The target was a phosphopantetheine-binding protein from Corynebacterium, or possibly a single domain of it. The site considered here lay mostly on helices, with a few loop residues, and mixed hydrophobic side chains with polar and charged ones. The binder was a nanobody (VHH), numbered sequentially along its chain rather than by an antibody scheme.

Target sequence: MTEENAVNNHTNEPQLTRESMKAGVGKIMNIPADQVEENESLVDQGLDSLRLVTLIEEWRTDGADIDFHAFLEADTLNEWYELLHI

Starting nanobody: QVQLQESGGGLVQAGGSLRLSCTASGRDFRILLAGWFRQAPGKEREFVATVLWSTGSTDYADSVKGRFTISRDNAKNTVYLQMNSLKPEDTAVYYCAAYVEDIPNPGDAFWYWGQGTQVTVSS

Predicted structure:
């Protein structure tokens, strides 16, 4: 199967959304996405520093423009959404 | 390029203490996260402790919590692991690791690893 995915105007930018980021957190913590609380501390939910860095690095490898320093200082998914203006 | 150099390993009796040090050297870099991992013979490398460089926030493996303390000295680009109440089960090669940003290229960050230092805890 070789058919390409159609994209708007041929941009190949990653599409971080609230849903995809919440799913990414759930995946790296091995829990369902709907169990991830967006306004609670990610650390308190079990997202240790290694998983945190791994997740951000995955998103950046996919092309997201992420400020590591700002993301590492944030405490919740909602703060990450604000940093990305989404 | 950043290089990590560990020191402070050795032989110690159970119940004793050791302090490991790891110094990062190079040009125009910023440490984002630093930590310690260990590998015992025949086992997978396992997480021990990390410290976020900007905030000082720490994380520990359950097996070492309350006995080990990670800290850092920003001026010396050095991370420490104070290991107290050592047990024979703590015997391993301890590796320093750091996630480091290249200052001239913000957002370019990479993991660096030391060569490891042996810690042996005799009963």
């Amino acid at each position: 199967m070789t058919e390409e995915n159609a994209v708007n105007n041929h941009t190949n930018e990653p599409q971080l959304t609230r849903e995809s980021m919440k799913a990414g957190v759930g995946k790296i913590m091995n829990i369902p996405a709907d169990q991830v609380e967006e306004n609670e501390s990610l650390v308190d939910q079990g997202l240790d520093s290694l998983r945190l860095v791994t997740l951000i690095e995955e998103w950046r490898t996919d092309g997201a423009d992420i400020d590591f320093h700002a993301f590492l200082e944030a405490d919740t998914l909602n703060e990450w959404y604000e940093l990305l203006h989404i | 390029q950043v290089q990590l150099q560990e020191s402070g390993g050795g032989l110690v009796q159970a119940g004793g203490s050791l302090r490991l040090s790891c110094t990062a050297s190079g040009r125009d870099f910023r440490i984002l996260l630093a930590g310690w991992f260990r590998q015992a013979p025949g086992k997978e490398r396992e997480f021990v402790a990390t410290v976020l460089w900007s905030t000082g926030s720490t994380d520990y493996a359950d097996s070492v919590k309350g006995r080990f303390t990670i800290s850092r000295d920003n001026a010396k680009n050095t991370v420490y692991l104070q290991m107290n109440s050592l047990k024979p089960e703590d015997t391993a090669v301890y590796y320093c690791a750091a996630y480091v940003e290249d200052i001239p290229n913000p957002g370019d960050a990479f993991w660096y690893w030391g060569q490891g230092t042996q810690v042996t805890v005799s009963s």

All structures and binding effects described here were computed, and none was measured. The starting nanobody could not be placed on the target with confidence. Each round edited the best design so far and was judged against it.

## Round 1: Y99F

With Y99F, in the binder's CDR3, the nanobody was predicted to bind better. It now settled into a defined pose, with Phe99 resting against the target's Val53, Glu57 and Phe68. Phenylalanine is tyrosine without the hydroxyl, a group that is costly to bury unless it finds a hydrogen-bond partner. A plain ring probably suited this largely nonpolar patch better. The edit was kept, and the variant became the best design so far.

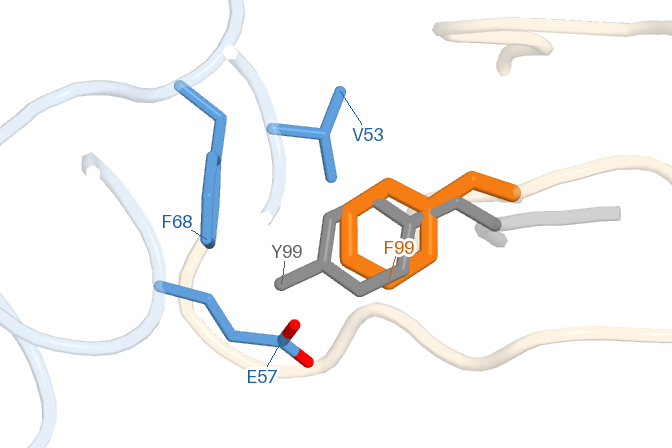
Y99F beside the target's Val53, Glu57 and Phe68, with the old side chain in gray, the new one in orange and target residues in blue. These views use one predicted model apiece and draw its polar contacts as dashes; some don't hold up in repeat predictions, and the text doesn't count them.

## Round 2: R30Y/D59E

The pair R30Y/D59E, in CDR1 and CDR2, was predicted to bind about as well as the best design so far. The binder's Tyr30 lay against the target's His69, just as Arg30 had. Glu59 kept the contact that Asp59 had made with the target's Asp48 and added hydrogen bonds to the backbone and side chain of its Ser49. Elsewhere, the binder's Glu101 gained a hydrogen bond to the target's His69.

The extra bonds brought no net gain, and the pairing could have hidden opposing effects. Neither edit was carried forward.

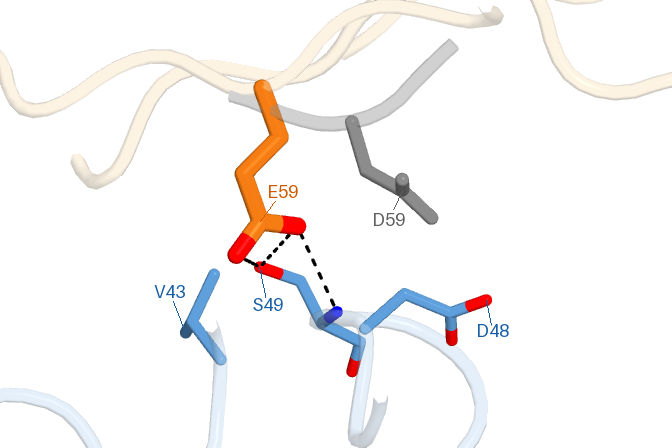
D59E with the target's Val43, Asp48 and Ser49.

## Round 3: D59E/F99L

Combining D59E in CDR2 with F99L in CDR3 gave a design predicted to bind far worse. The binder's Asp59 had touched the target's Asp48, and its Phe99 had sat against the target's Val53, Glu57 and Phe68. The variant had no reliable pose in which to inspect their replacements. Loss of the ring was a plausible cause, since Glu59 had been compatible with a defined pose in round 2, but this round alone could not separate the edits. Both were dropped.

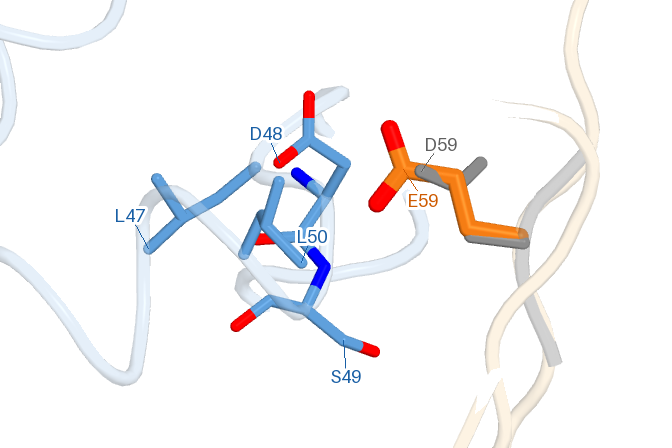
D59E, with the variant overlaid on the earlier design's pose, near the target's Leu47, Asp48, Ser49 and Leu50.

## Round 4: L33I

The CDR1 edit L33I was predicted to weaken binding. The binder's Leu33 had nestled against the target's Ser49, Leu50 and Val53, whereas with Ile33 the complex could not be modelled confidently. The two residues are equal in size and similarly hydrophobic, but isoleucine branches closer to the backbone. That difference in shape may have spoiled a close fit. Leu33 stayed.

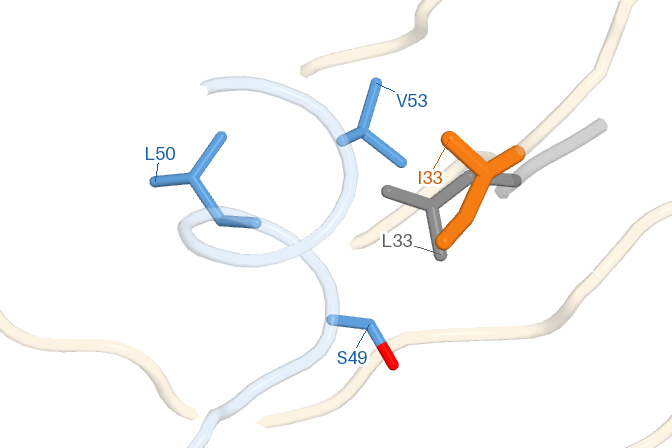
L33I next to the target's Ser49, Leu50 and Val53.

## Round 5: F99L

Carrying F99L alone, the nanobody was predicted to bind worse. The contacts of the binder's Phe99 with the target's Val53, Glu57 and Phe68 gave way to an uncertain pose. Leucine is hydrophobic too, so the position seemed to need the reach and flat face of a ring as well.

The predicted loss was smaller than in round 3, which hinted that D59E had added a cost in that combination. Phe99 was retained.

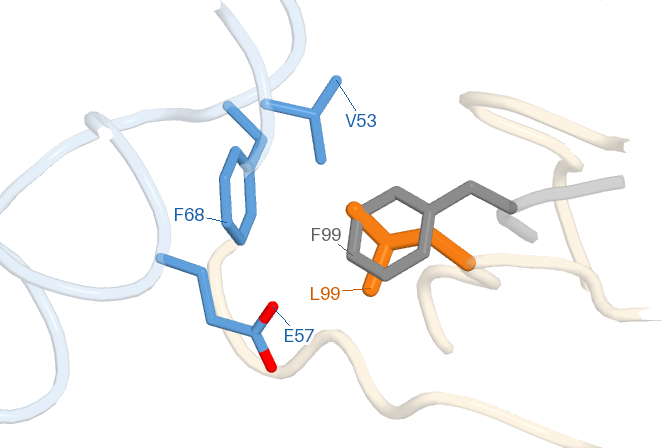
F99L among the target's Val53, Glu57 and Phe68.

## Round 6: T50R

After T50R, in CDR2, the design was predicted to bind far more weakly. The binder's Thr50 had only grazed the target's Ser49 and Leu50, yet arginine in its place left no dependable pose. A lightly touching residue does not necessarily have room to grow. Here a long, charged side chain would probably have crowded the interface beside a hydrophobic target residue. The edit was discarded.

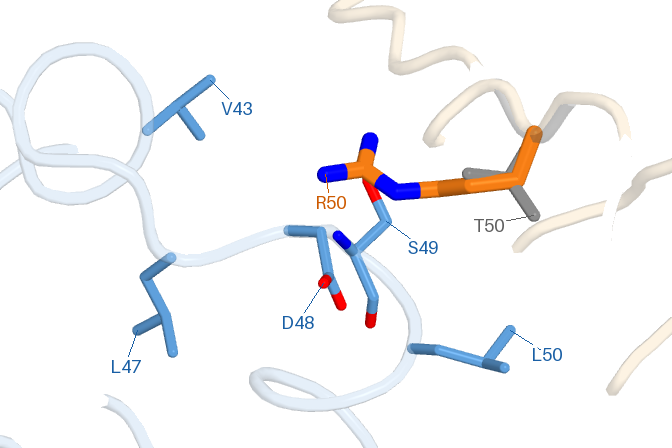
T50R, superimposed on the earlier design's pose, with the target's Val43, Leu47, Asp48, Ser49 and Leu50.

## Round 7: L52D/F99L

Together, L52D in CDR2 and F99L in CDR3 were predicted to make the nanobody bind far worse. The binder's Leu52 had leaned on the target's Ser49 and Leu72, while Phe99 had covered its usual patch, and the variant could not be placed with any certainty.

Because F99L alone had done less harm, L52D probably contributed to the loss. Aspartate would have put a charge against the target's Leu72, where there had been a hydrophobic contact. The best design so far was unchanged.

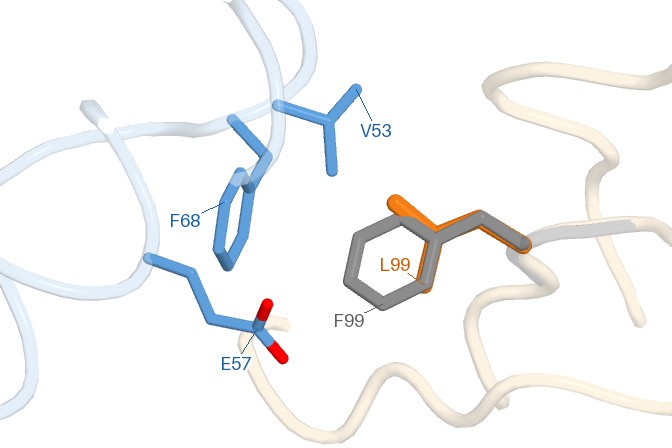
F99L, laid onto the earlier design's pose, by the target's Val53, Glu57 and Phe68.

## Round 8: S54G

The design with S54G, in CDR2, was predicted to bind more tightly. The binder's Ser54 had pressed against the target's Glu73, which Gly54 only brushed. Reduced contact did not by itself explain the gain. Glycine might have relieved slight crowding, or let the loop adopt a backbone shape less accessible to serine. S54G joined Y99F in the best design so far.

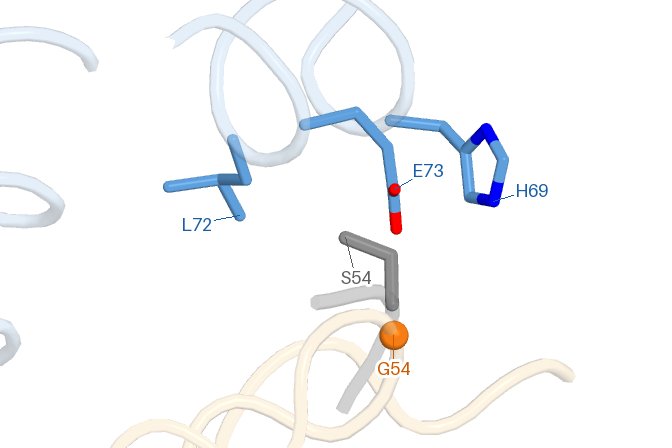
S54G near the target's His69, Leu72 and Glu73.

## Round 9: D59R

Making the CDR2 edit D59R produced a nanobody predicted to bind far worse. In the current model, the binder's Asp59 touched the target's Asp48 and hydrogen-bonded to both the backbone and side chain of its Ser49. With Arg59, no trustworthy pose emerged.

A positive charge near the target's Asp48 might look attractive, but arginine is much bulkier and cannot accept hydrogen bonds as a carboxylate does. Aspartate and glutamate had both engaged the target's Ser49, suggesting that an acceptor mattered more here than opposite charge. Asp59 remained.

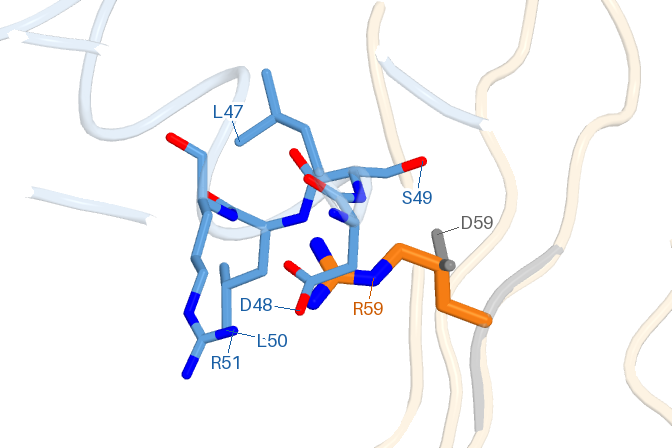
D59R, overlaid on the earlier design's pose, alongside the target's Leu47, Asp48, Ser49, Leu50 and Arg51.

## Round 10: E101K

With E101K, in CDR3, the nanobody was predicted to bind much more weakly. The binder's Glu101 had sat close to the target's Asp67, an unfavorable pairing of negative charges. Lysine could in principle have turned that repulsion into attraction, but the variant's pose was unresolved. The earlier contacts did not explain this result, although lysine's length or the cost of partly burying its charge might have been responsible. The edit was not kept.

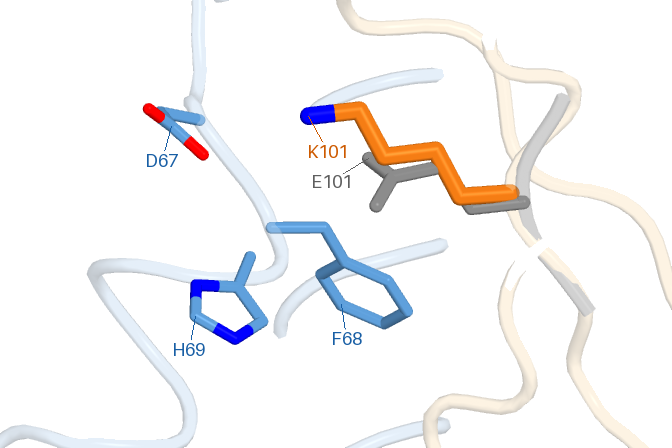
E101K facing the target's Asp67, Phe68 and His69.

## Round 11: E101Q

With E101Q, at the same CDR3 position, the nanobody was predicted to bind far better. The binder's Gln101 formed a hydrogen bond to the target's Asp67, replacing the repulsion between like charges. Further along the loop, the binder's Pro106 gained a backbone-to-backbone hydrogen bond with the target's Phe68, and its Asp108 formed a salt bridge with the target's Arg60.

Glutamine keeps nearly the shape of glutamate but is neutral and can donate a hydrogen bond. Since both glutamate and lysine fared far worse, the position appeared to favor an uncharged donor of this length, which may have let the rest of the loop settle. The variant became the best design so far.

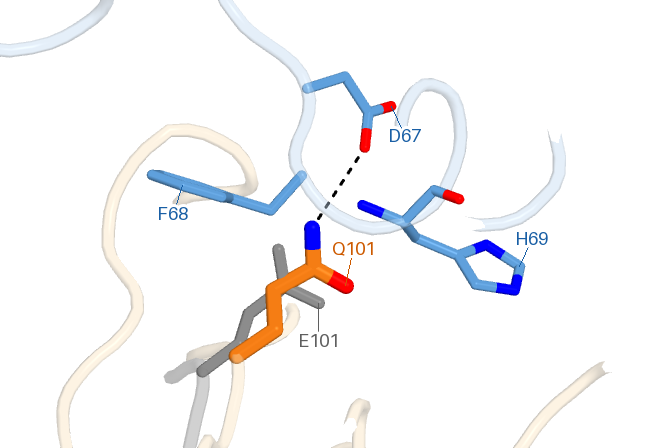
E101Q facing the target's Asp67, Phe68 and His69.

## Round 12: P106R

The CDR3 edit P106R left the design predicted to bind worse. The binder's Pro106 had rested on the target's Asp67 and made the backbone hydrogen bond to its Phe68, whereas Arg106 merely skimmed its Arg60. The binder also lost the bond from Gln101 to the target's Asp67 and the contact between Trp111 and the target's Val53. Proline restricts the backbone, so these wider losses suggested that it had been holding CDR3 in shape. Pro106 was preserved.

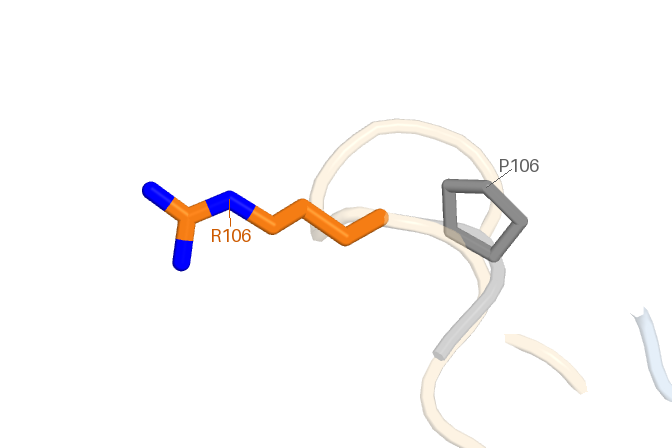
P106R, with the old binder laid onto the new pose and no target residue close enough to be drawn.

## Round 13: R30Y

Applied by itself, R30Y in CDR1 gave a design predicted to bind far more weakly. The binder's Tyr30 still met the target's His69, as Arg30 had, so the local contact offered little explanation. The differences appeared in CDR3, where Gln101 and Pro106 lost their hydrogen bonds to the target's Asp67 and Phe68, and Trp111 came away from the target's Val53.

The stiff ring may have shifted the binder enough to disturb that arrangement. In round 2, the same edit had been paired with D59E in a design lacking those hydrogen bonds, which might explain why no loss was predicted then. Arg30 stayed.

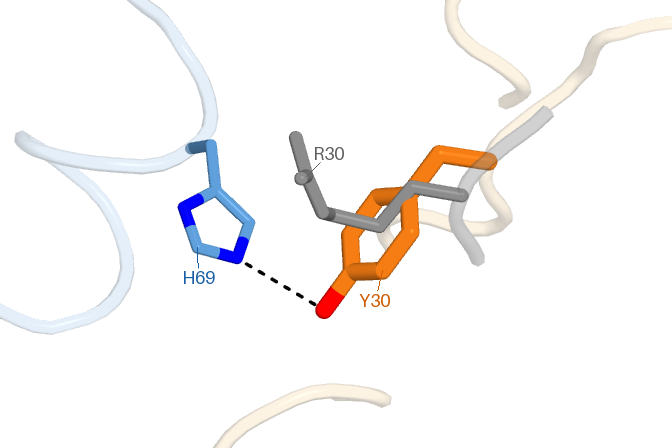
R30Y beside the target's His69.

## Round 14: W53F/S57T

The nanobody bearing W53F/S57T, both in CDR2, was predicted to bind better. Neither tryptophan nor phenylalanine at binder position 53 made a consistent contact with the target. The binder's Ser57 had scarcely reached the target's Val43, while Thr57 sat firmly against it.

Threonine's extra methyl group offered a plausible hydrophobic gain, but the smaller ring at position 53 could also have helped indirectly through loop shape. Neither edit was tested alone, so the credit belonged to the pair. Both entered the best design so far.

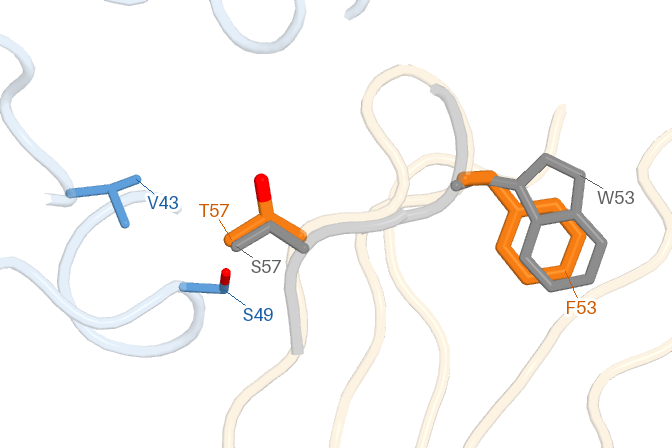
W53F/S57T with the target's Val43 and Ser49.

## Round 15: F99V

With the CDR3 edit F99V, the design was predicted to bind far worse. The binder's Phe99 had bridged the target's Val53, Glu57 and Phe68, and the valine variant had no convincing pose. Valine is shorter still than leucine and probably left much of that space empty. Of the residues tried here, only phenylalanine combined a full ring with an entirely nonpolar side chain, and it was kept.

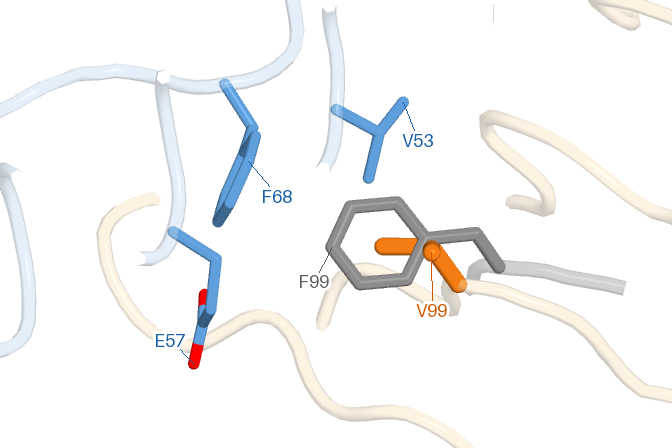
F99V among the target's Val53, Glu57 and Phe68.

## Round 16: D108K

Introducing D108K into CDR3 made a nanobody predicted to bind much more weakly. The binder's Asp108 had formed a salt bridge with the target's Arg60, and with Lys108 the placement became uncertain. Reversing the charge would have removed that attraction and brought positive groups together, a likely reason for the loss. The edit was rejected.

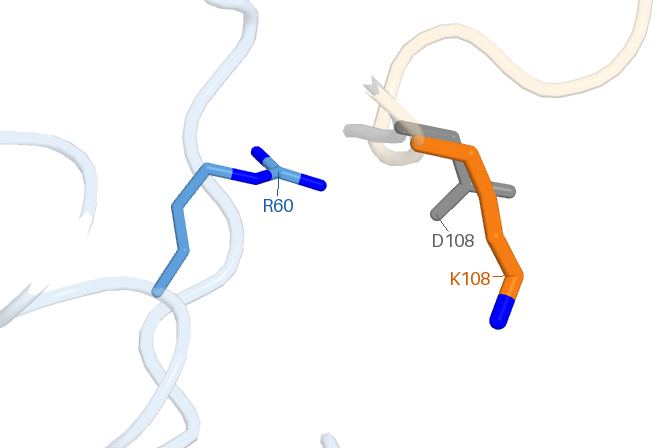
D108K near the target's Arg60.

## What the predictions favored

The best design overall came from round 14 and carried W53F/S54G/S57T/Y99F/E101Q. It was predicted to bind far better than the starting nanobody, and its interface was modelled with confidence.

Final nanobody: QVQLQESGGGLVQAGGSLRLSCTASGRDFRILLAGWFRQAPGKEREFVATVLFGTGTTDYADSVKGRFTISRDNAKNTVYLQMNSLKPEDTAVYYCAAFVQDIPNPGDAFWYWGQGTQVTVSS

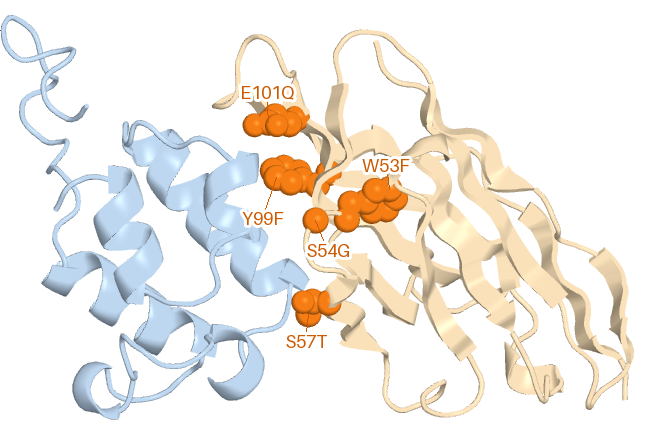
The whole final complex, with the target in pale blue, the binder in pale orange and side chains that differ from the start as orange spheres.

The predictions favored a closely fitted hydrophobic center. At binder position 99, this meant phenylalanine against the target's Val53, Glu57 and Phe68. The binder's Leu32, Leu52 and Ala109 helped cover the target's Phe68 and Leu72, while its Trp111, Thr50 and framework residues Phe37 and Phe47 surrounded the target's Leu50. Several of these supporting residues were never varied, so their preferences remained untested.

Around that center, the models favored specific polar partners on the binder: a neutral donor at 101 for the target's Asp67, an acid at 108 for its Arg60, and aspartate at 59 for its Ser49. They also favored keeping the binder's Pro106, Arg30 and Leu33, and giving CDR2 glycine at 54 along with the Phe53/Thr57 pair.

The binder changes to avoid, by these predictions, were a hydroxyl or a smaller aliphatic side chain at 99, either charge at 101, isoleucine at 33, tyrosine at 30 and probably an acid at 52. Long, positive side chains were predicted to weaken binding wherever they were introduced, at 50, 59, 101, 106 and 108, even beside the target's acidic residues.